# Changing a helical minibinder against a MoaD/ThiS family protein

The binder covered a patch of β-sheet with exposed aromatic side chains and charged edges, together with a neighbouring loop and the C-terminal tail. This surface belonged to a MoaD/ThiS family protein from a Candidatus Bathyarchaeota archaeon. All structures and outcomes here were computed, and no affinity was measured.

Target sequence: MEVYVKFFSSLARQAGRQRIMEFKEGITLADAVEDIFRTLKRGKLRLIDERSTLSYVKVFHNGKIADGKSVLRDGDETAFYPPISGG

Starting binder: PSPRERLRRTIRRIRREALREVRRAGGDKRRIERILNDAITRVALAAGGPLRDELHRAVDDFHAIAAAN

Folding the sequences together gives this model.
Amino acid sequence: MEVYVKFFSSLARQAGRQRIMEFKEGITLADAVEDIFRTLKRGKLRLIDERSTLSYVKVFHNGKIADGKSVLRDGDETAFYPPISGG
Amino acid sequence: PSPRERLRRTIRRIRREALREVRRAGGDKRRIERILNDAITRVALAAGGPLRDELHRAVDDFHAIAAAN
């Protein structure tokens, strides 16, 4: 199934504004986020905190605050922002 | 009023309150971060999914406010 992966603010400069990624059916949002950032790291893109990505970046799923236990469906949107400020 | 107009009114209210609180924070970066992250949460709850372009625009705006402070 295909998911729209969008990056905003400083993340867009590092990862591009949007890409379409494929995931197995039944994947949770938490697992998909881990795969997304693992894929970006392999592409030589550096991110500040790849091990606790949901707690570090702000993630929206279909325009709502992300719930890591949610199951992704075909055509879903995940949107990523960096945290506000350095703290 | 349409759902989009209602959301825009809500976002304007949340932004106005947040800017007032940022001004009162007097450069306290921890307090400013808390204020703006709380504002983002309030907008996201109000947006409810279908109007995600409004959510994304508001979040970008709050990041710009943070950068200016």

Initially, the binder's second helix lay against target K58, F60, I65 and the tail residues I84 and S85. Its third helix covered target F8, F60 and Y81, while the intervening loop reached target E77.

## H56W+D60H

The first variant, H56W+D60H, was predicted to bind more weakly than the start. In helix 3, H56 had touched target F8 and hydrogen-bonded to target E77, while D60 was peripheral. No reliable pose emerged to show which change mattered.

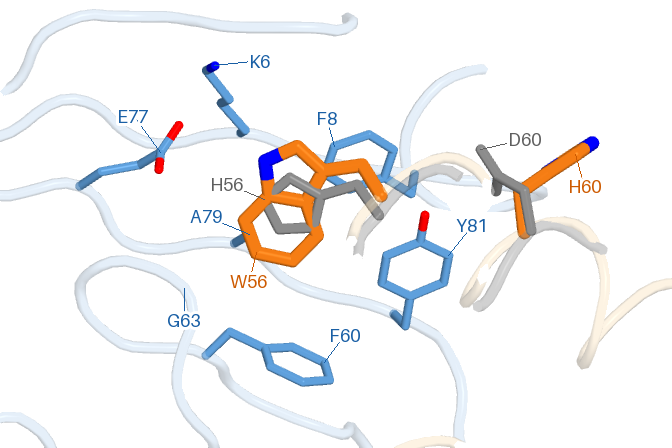
H56W+D60H near target F8, E77 and Y81, with old side chains gray, new ones orange and target residues blue. Each close-up shows one of several predicted models, with close polar atoms joined by dashes; a bond that most other predictions lack is treated as absent in the text.

## E33Q+A66V

E33Q+A66V was predicted to weaken binding. It neutralized a glutamate beside target S85 and enlarged an alanine that grazed target I84. The variant could not be placed confidently, leaving the cause open.

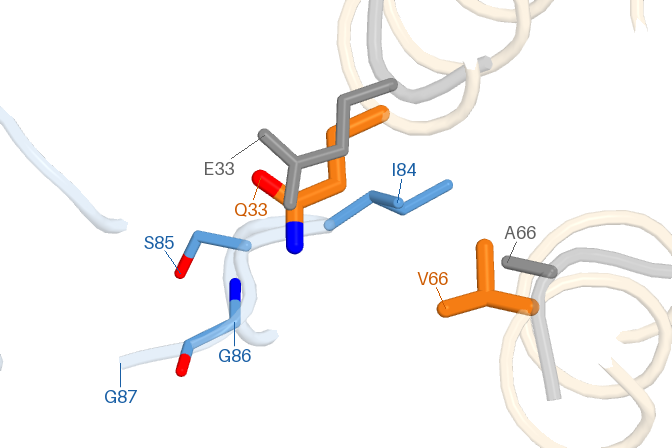
E33Q+A66V beside target I84 through G87.

## R52D

R52D was predicted to bind far more tightly and became the working design. The loop arginine had formed a salt bridge with target E77; the aspartate paired with target K6 instead. The pose shifted, bringing binder I40 and A44 onto target Y81 and binder N37 onto target I84. Reversing the charge probably favored this new seating of helix 2.

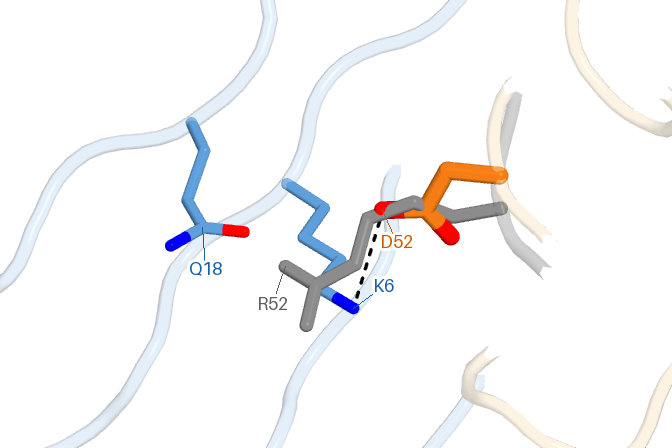
R52D near target K6 and Q18, with the old binder laid onto the new pose.

## E33R+L55T+H63F

Predicted binding was far weaker with E33R+L55T+H63F, which gave no dependable pose. E33 had rested on the target's tail, L55 had covered target F8 and Y81, and H63 had hydrogen-bonded to the backbone of target P82.

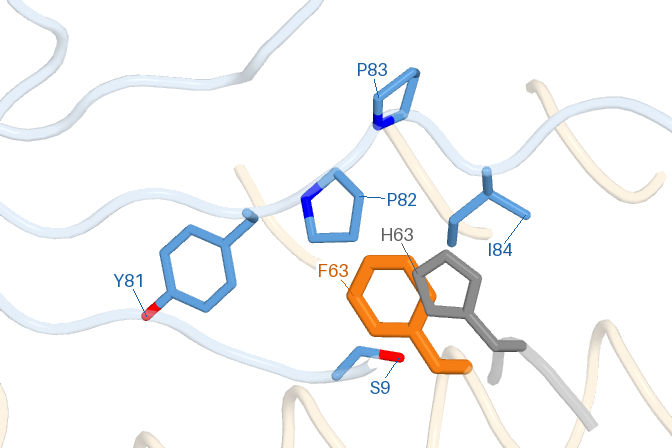
H63F among target S9, Y81, P82 and I84.

## L55T+H63F

L55T+H63F was also predicted to bind far more weakly, so the loss did not require E33R. Shrinking the leucine while removing the histidine's hydrogen bond may have loosened two parts of helix 3, although the pose was too uncertain to tell.

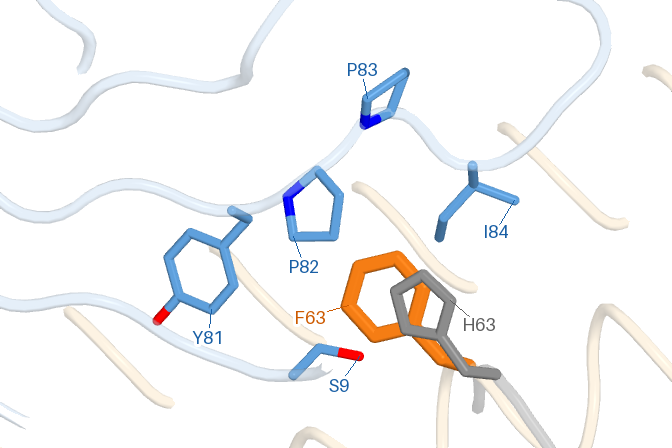
H63F beside target Y81 through I84.

## T41E+G49K

T41E+G49K weakened predicted binding. E41 stayed at the margin of the interface, while K49 in the binder's loop reached target E77. Binder D52 lost its salt bridge to target K6 and binder N37 left target K58, suggesting that the new contact came at the expense of others.

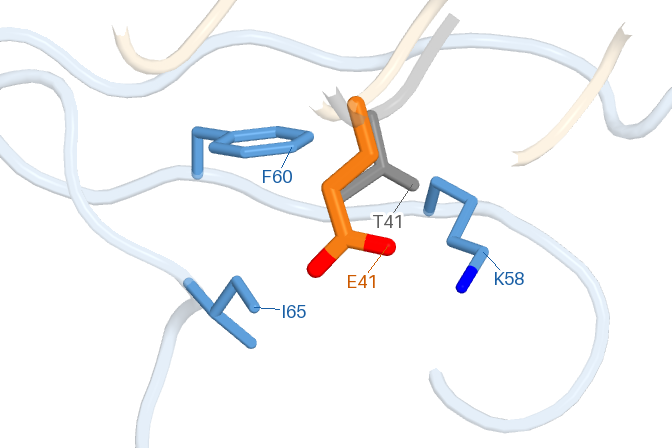
T41E near target K58, F60 and I65.

## I40K+D52W

I40K+D52W was predicted to weaken binding greatly. It put a charge where I40 had packed against target Y81 and I84, and replaced the partner of target K6 with a bulky ring. Either could have been costly, but the placement was unreliable.

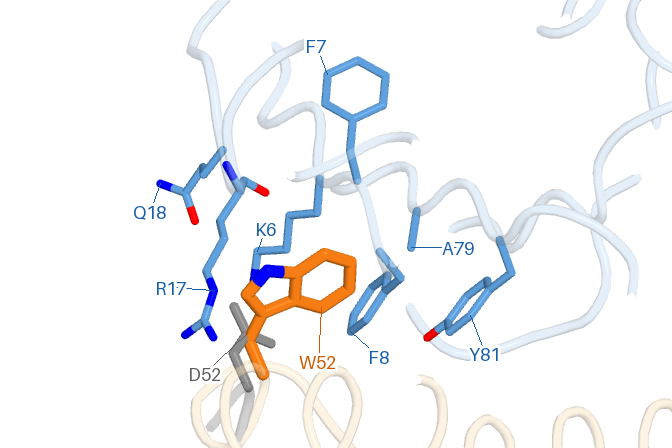
D52W near target K6, F8 and Y81, with the variant laid onto the earlier design's pose.

## E33R+P50K+L55T

E33R+P50K+L55T was predicted to strengthen binding, and all three changes were carried forward. R33 lay along target I84 and G86, K50 brushed target F8, and T55 kept the leucine's partners, target F8 and Y81. Helix 2 gained contacts with target K58, F60 and K64, perhaps outweighing the loss of the salt bridge to target K6. No single change could be credited.

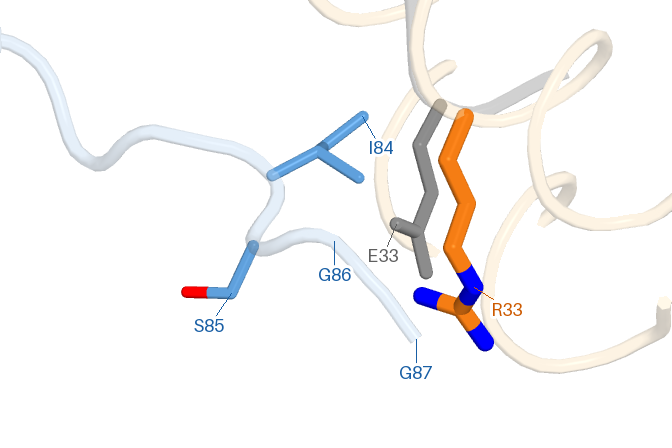
E33R alongside target I84 through G87.

## H56W

Alone, H56W was predicted to bind far more weakly. The histidine had sat against target F8 and R17 and hydrogen-bonded to the backbone of target S9. Tryptophan additionally reached target F7 and A12 but lost that bond, and helix 2 lost contacts with target F60 and K64. The larger ring probably disturbed the overall fit.

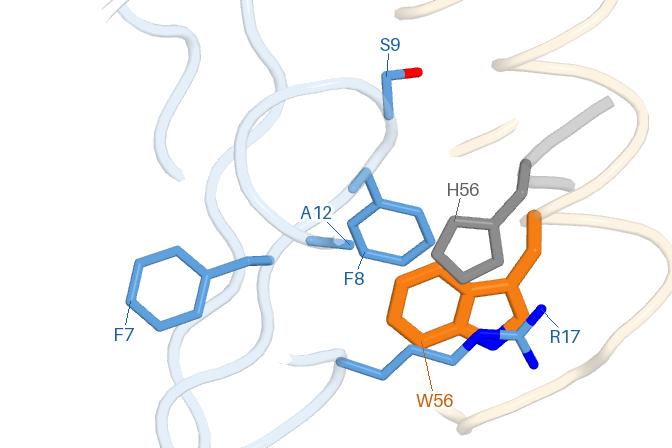
H56W among target F7, F8, S9, A12 and R17.

## H63F

H63F by itself was predicted to weaken binding. Phenylalanine kept the packing on target P82 and I84 and added target P83, but could not hydrogen-bond to the backbone. In this working design, the extra packing apparently did not compensate.

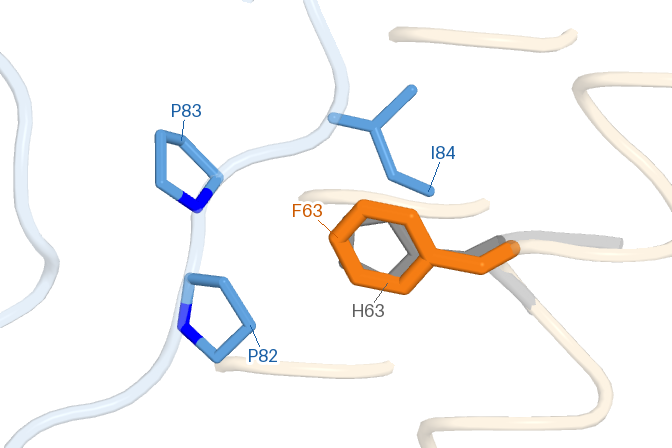
H63F against target P82, P83 and I84.

## D61L+H63F

With D61L+H63F, predicted binding was far weaker. F63 again traded a hydrogen bond for packing, while binder position 61 made no lasting target contact before or after. The larger loss implicated D61L, though the contacts did not explain it.

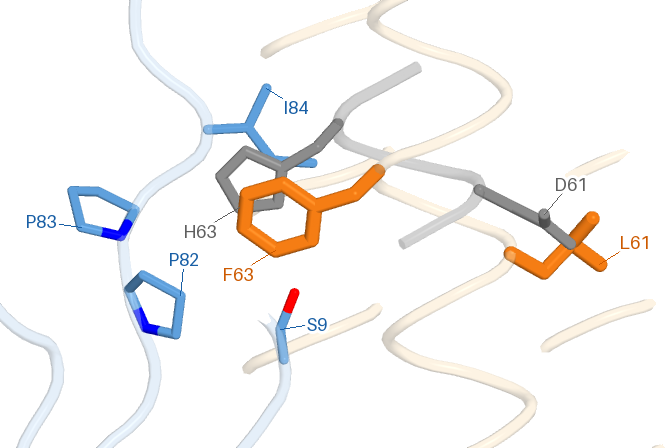
D61L+H63F with target S9 and P82 through I84.

## L45Y

L45Y was predicted to bind much more weakly. The helix 2 leucine had packed against target F60 and K64, whereas tyrosine met target F60 and I65. Binder T41, T55 and V59 each lost a contact, suggesting that the bulky ring unsettled both helices.

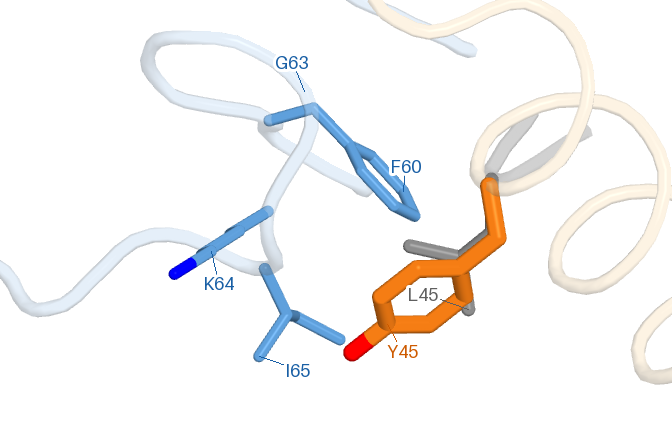
L45Y beside target F60, K64 and I65.

## D38R+T41I+H63F

D38R+T41I+H63F sharply weakened predicted binding and left no trustworthy pose. D38 had no stable target partner, but T41 and H63 had hydrogen-bonded to target K58 and P82. Their nonpolar replacements could not do so, although the loss could not be assigned to any one change.

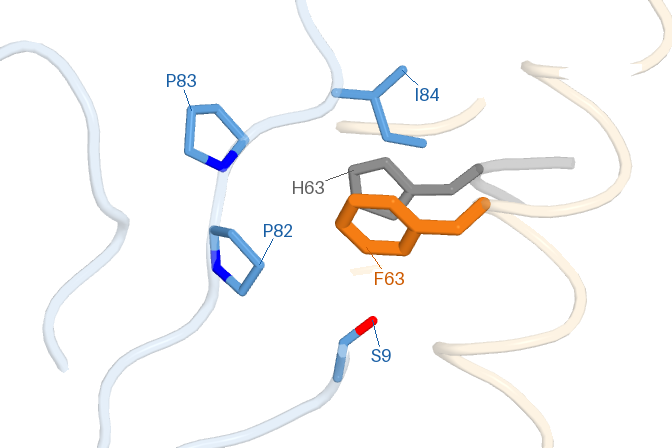
H63F near target S9, P82 and I84.

## A66W

A66W left predicted binding about the same and was not kept. Near the end of helix 3, tryptophan retained the contact with target I84, reached target G87 and hydrogen-bonded to the backbone of target S85. Contacts with a presumably flexible tail tip may have been worth little.

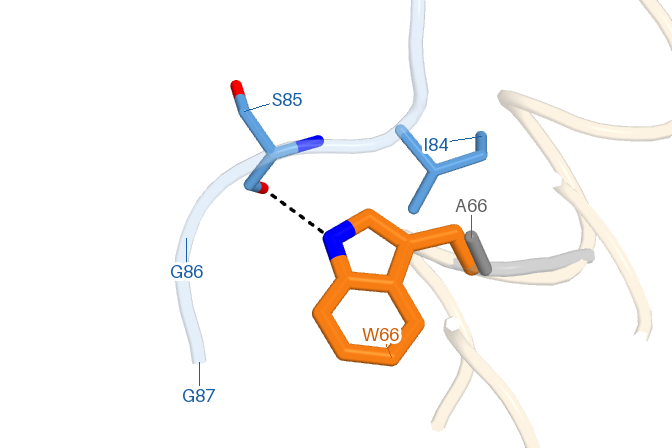
A66W beside target I84 through G87.

## R33I

R33I was predicted to bind more weakly. Both side chains touched target I84 and G86, so the contacts offered no explanation. Arginine's reach or charge may have suited the target's nearby C-terminus better.

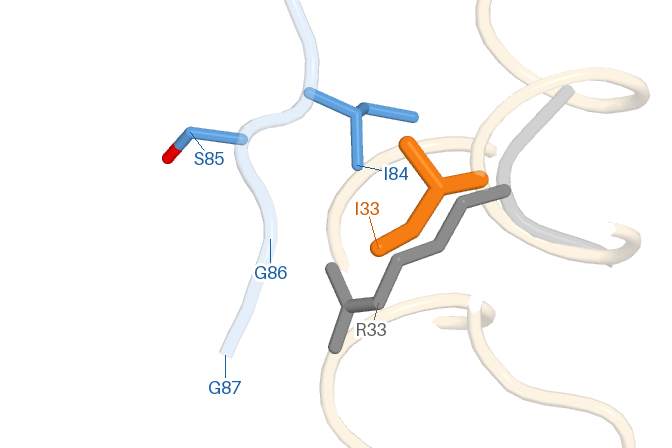
R33I alongside target I84 through G87.

## L51S+T55V

L51S+T55V was predicted to bind more tightly and became the working design. Serine largely gave up the loop leucine's packing on target K6, F8 and Q18. Valine kept target F8 but left target Y81, and binder H56 lost its bond to target S9. A less crowded loop or a nonpolar neighbour for target F8 might have explained the gain despite these losses.

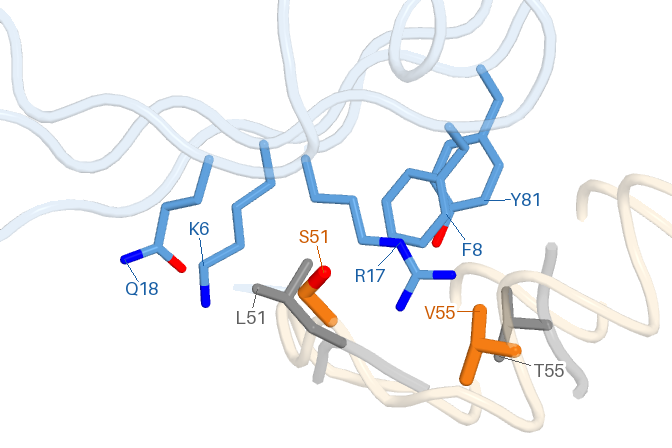
L51S+T55V near target K6, F8, R17 and Y81.

## H63F

In the new working design, H63F left predicted binding essentially unchanged and was not adopted. It again lost the hydrogen bond to target P82, while adding packing on target S9 and P83. The cost of this exchange seemed to depend on the rest of the binder.

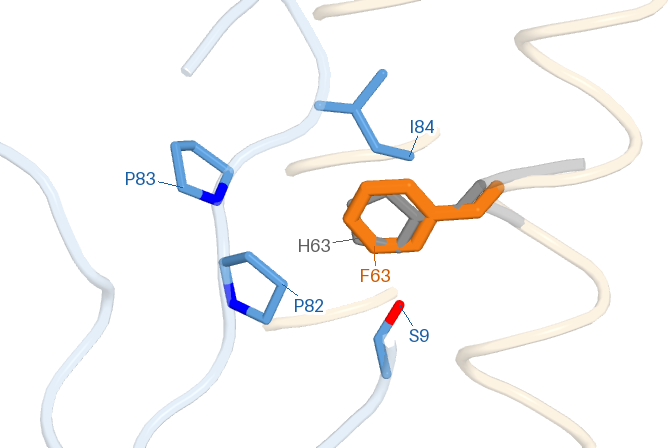
H63F with target S9 and P82 through I84.

## T41I+V55T+H63F

T41I+V55T+H63F was predicted to bind about as tightly as the working design, which stayed in place. I41 packed against target K58 instead of hydrogen-bonding to it, T55 still touched target F8, and F63 lay on the target's tail. Neither the T41 nor the H63 hydrogen bond appeared essential here.

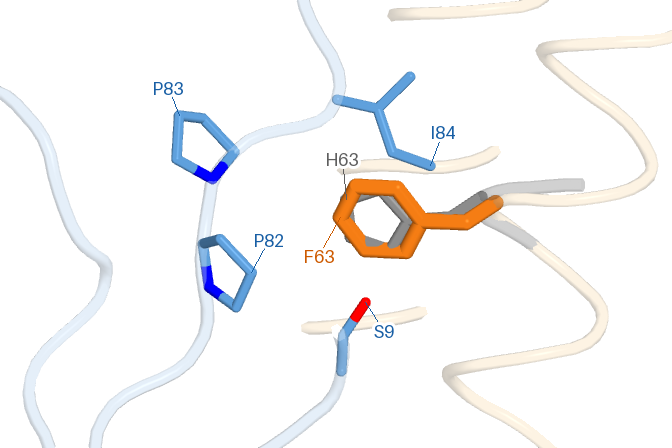
H63F beside target S9, P82, P83 and I84.

## L36Y+L45M+D60N

L36Y+L45M+D60N was predicted to weaken binding greatly. Y36 only grazed target I84, where leucine had packed, and M45 kept target F60 but lost target K64. Neutral N60 gave up the aspartate's salt bridge with target R13. Any of these losses could have contributed.

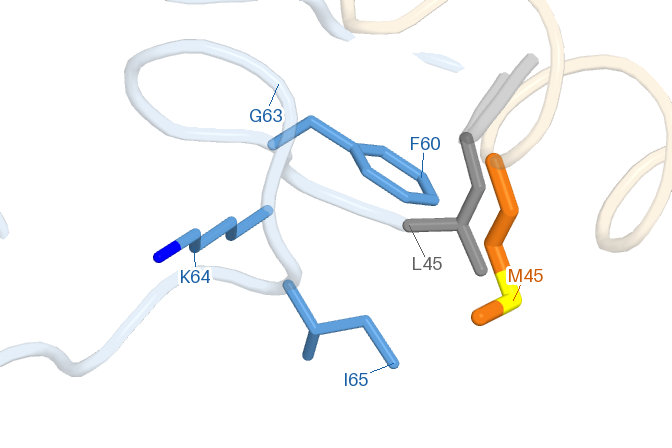
L45M near target F60, K64 and I65.

## The final design: E33R+P50K+L51S+R52D+L55V

The best design overall was the one reached with L51S+T55V. It had a confidently modelled interface and was predicted to bind far more tightly than the start.

Final binder: PSPRERLRRTIRRIRREALREVRRAGGDKRRIRRILNDAITRVALAAGGKSDDEVHRAVDDFHAIAAAN

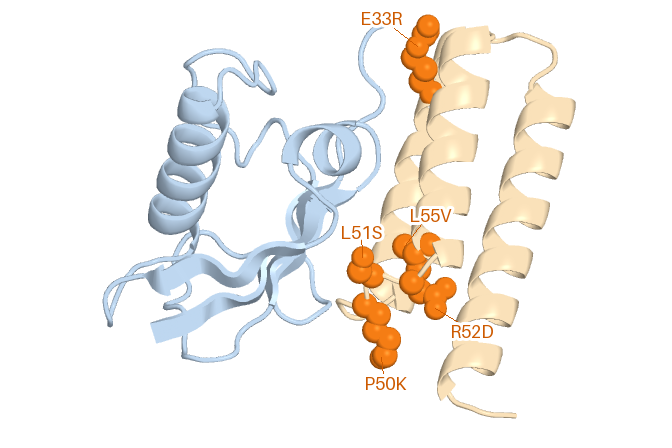
The final complex, with the target pale blue, the binder pale orange and side chains that differ from the start as orange spheres.

## What the target wanted from a binder

The predictions favored modest aliphatic side chains over the target's hydrophobic face: binder L36 and I40 on target I84, binder A44 and L45 on target F60, binder V55 on target F8 and binder V59 on target Y81. Around them they favored arginine at binder position 33 beside the tail, and acidic residues toward the basic edge, with binder D53 and D60 pairing with target R17 and R13. Aspartate in place of arginine at binder position 52 gave the largest predicted gain, although its own salt bridge did not persist.

Binder N37, T41 and H63 supplied hydrogen bonds, the last two being replaceable by nonpolar packing in some settings. The predictions argued against tryptophan for binder H56, tyrosine for L45 and isoleucine for R33. Larger rings often touched more of the target, yet none was predicted to tighten binding.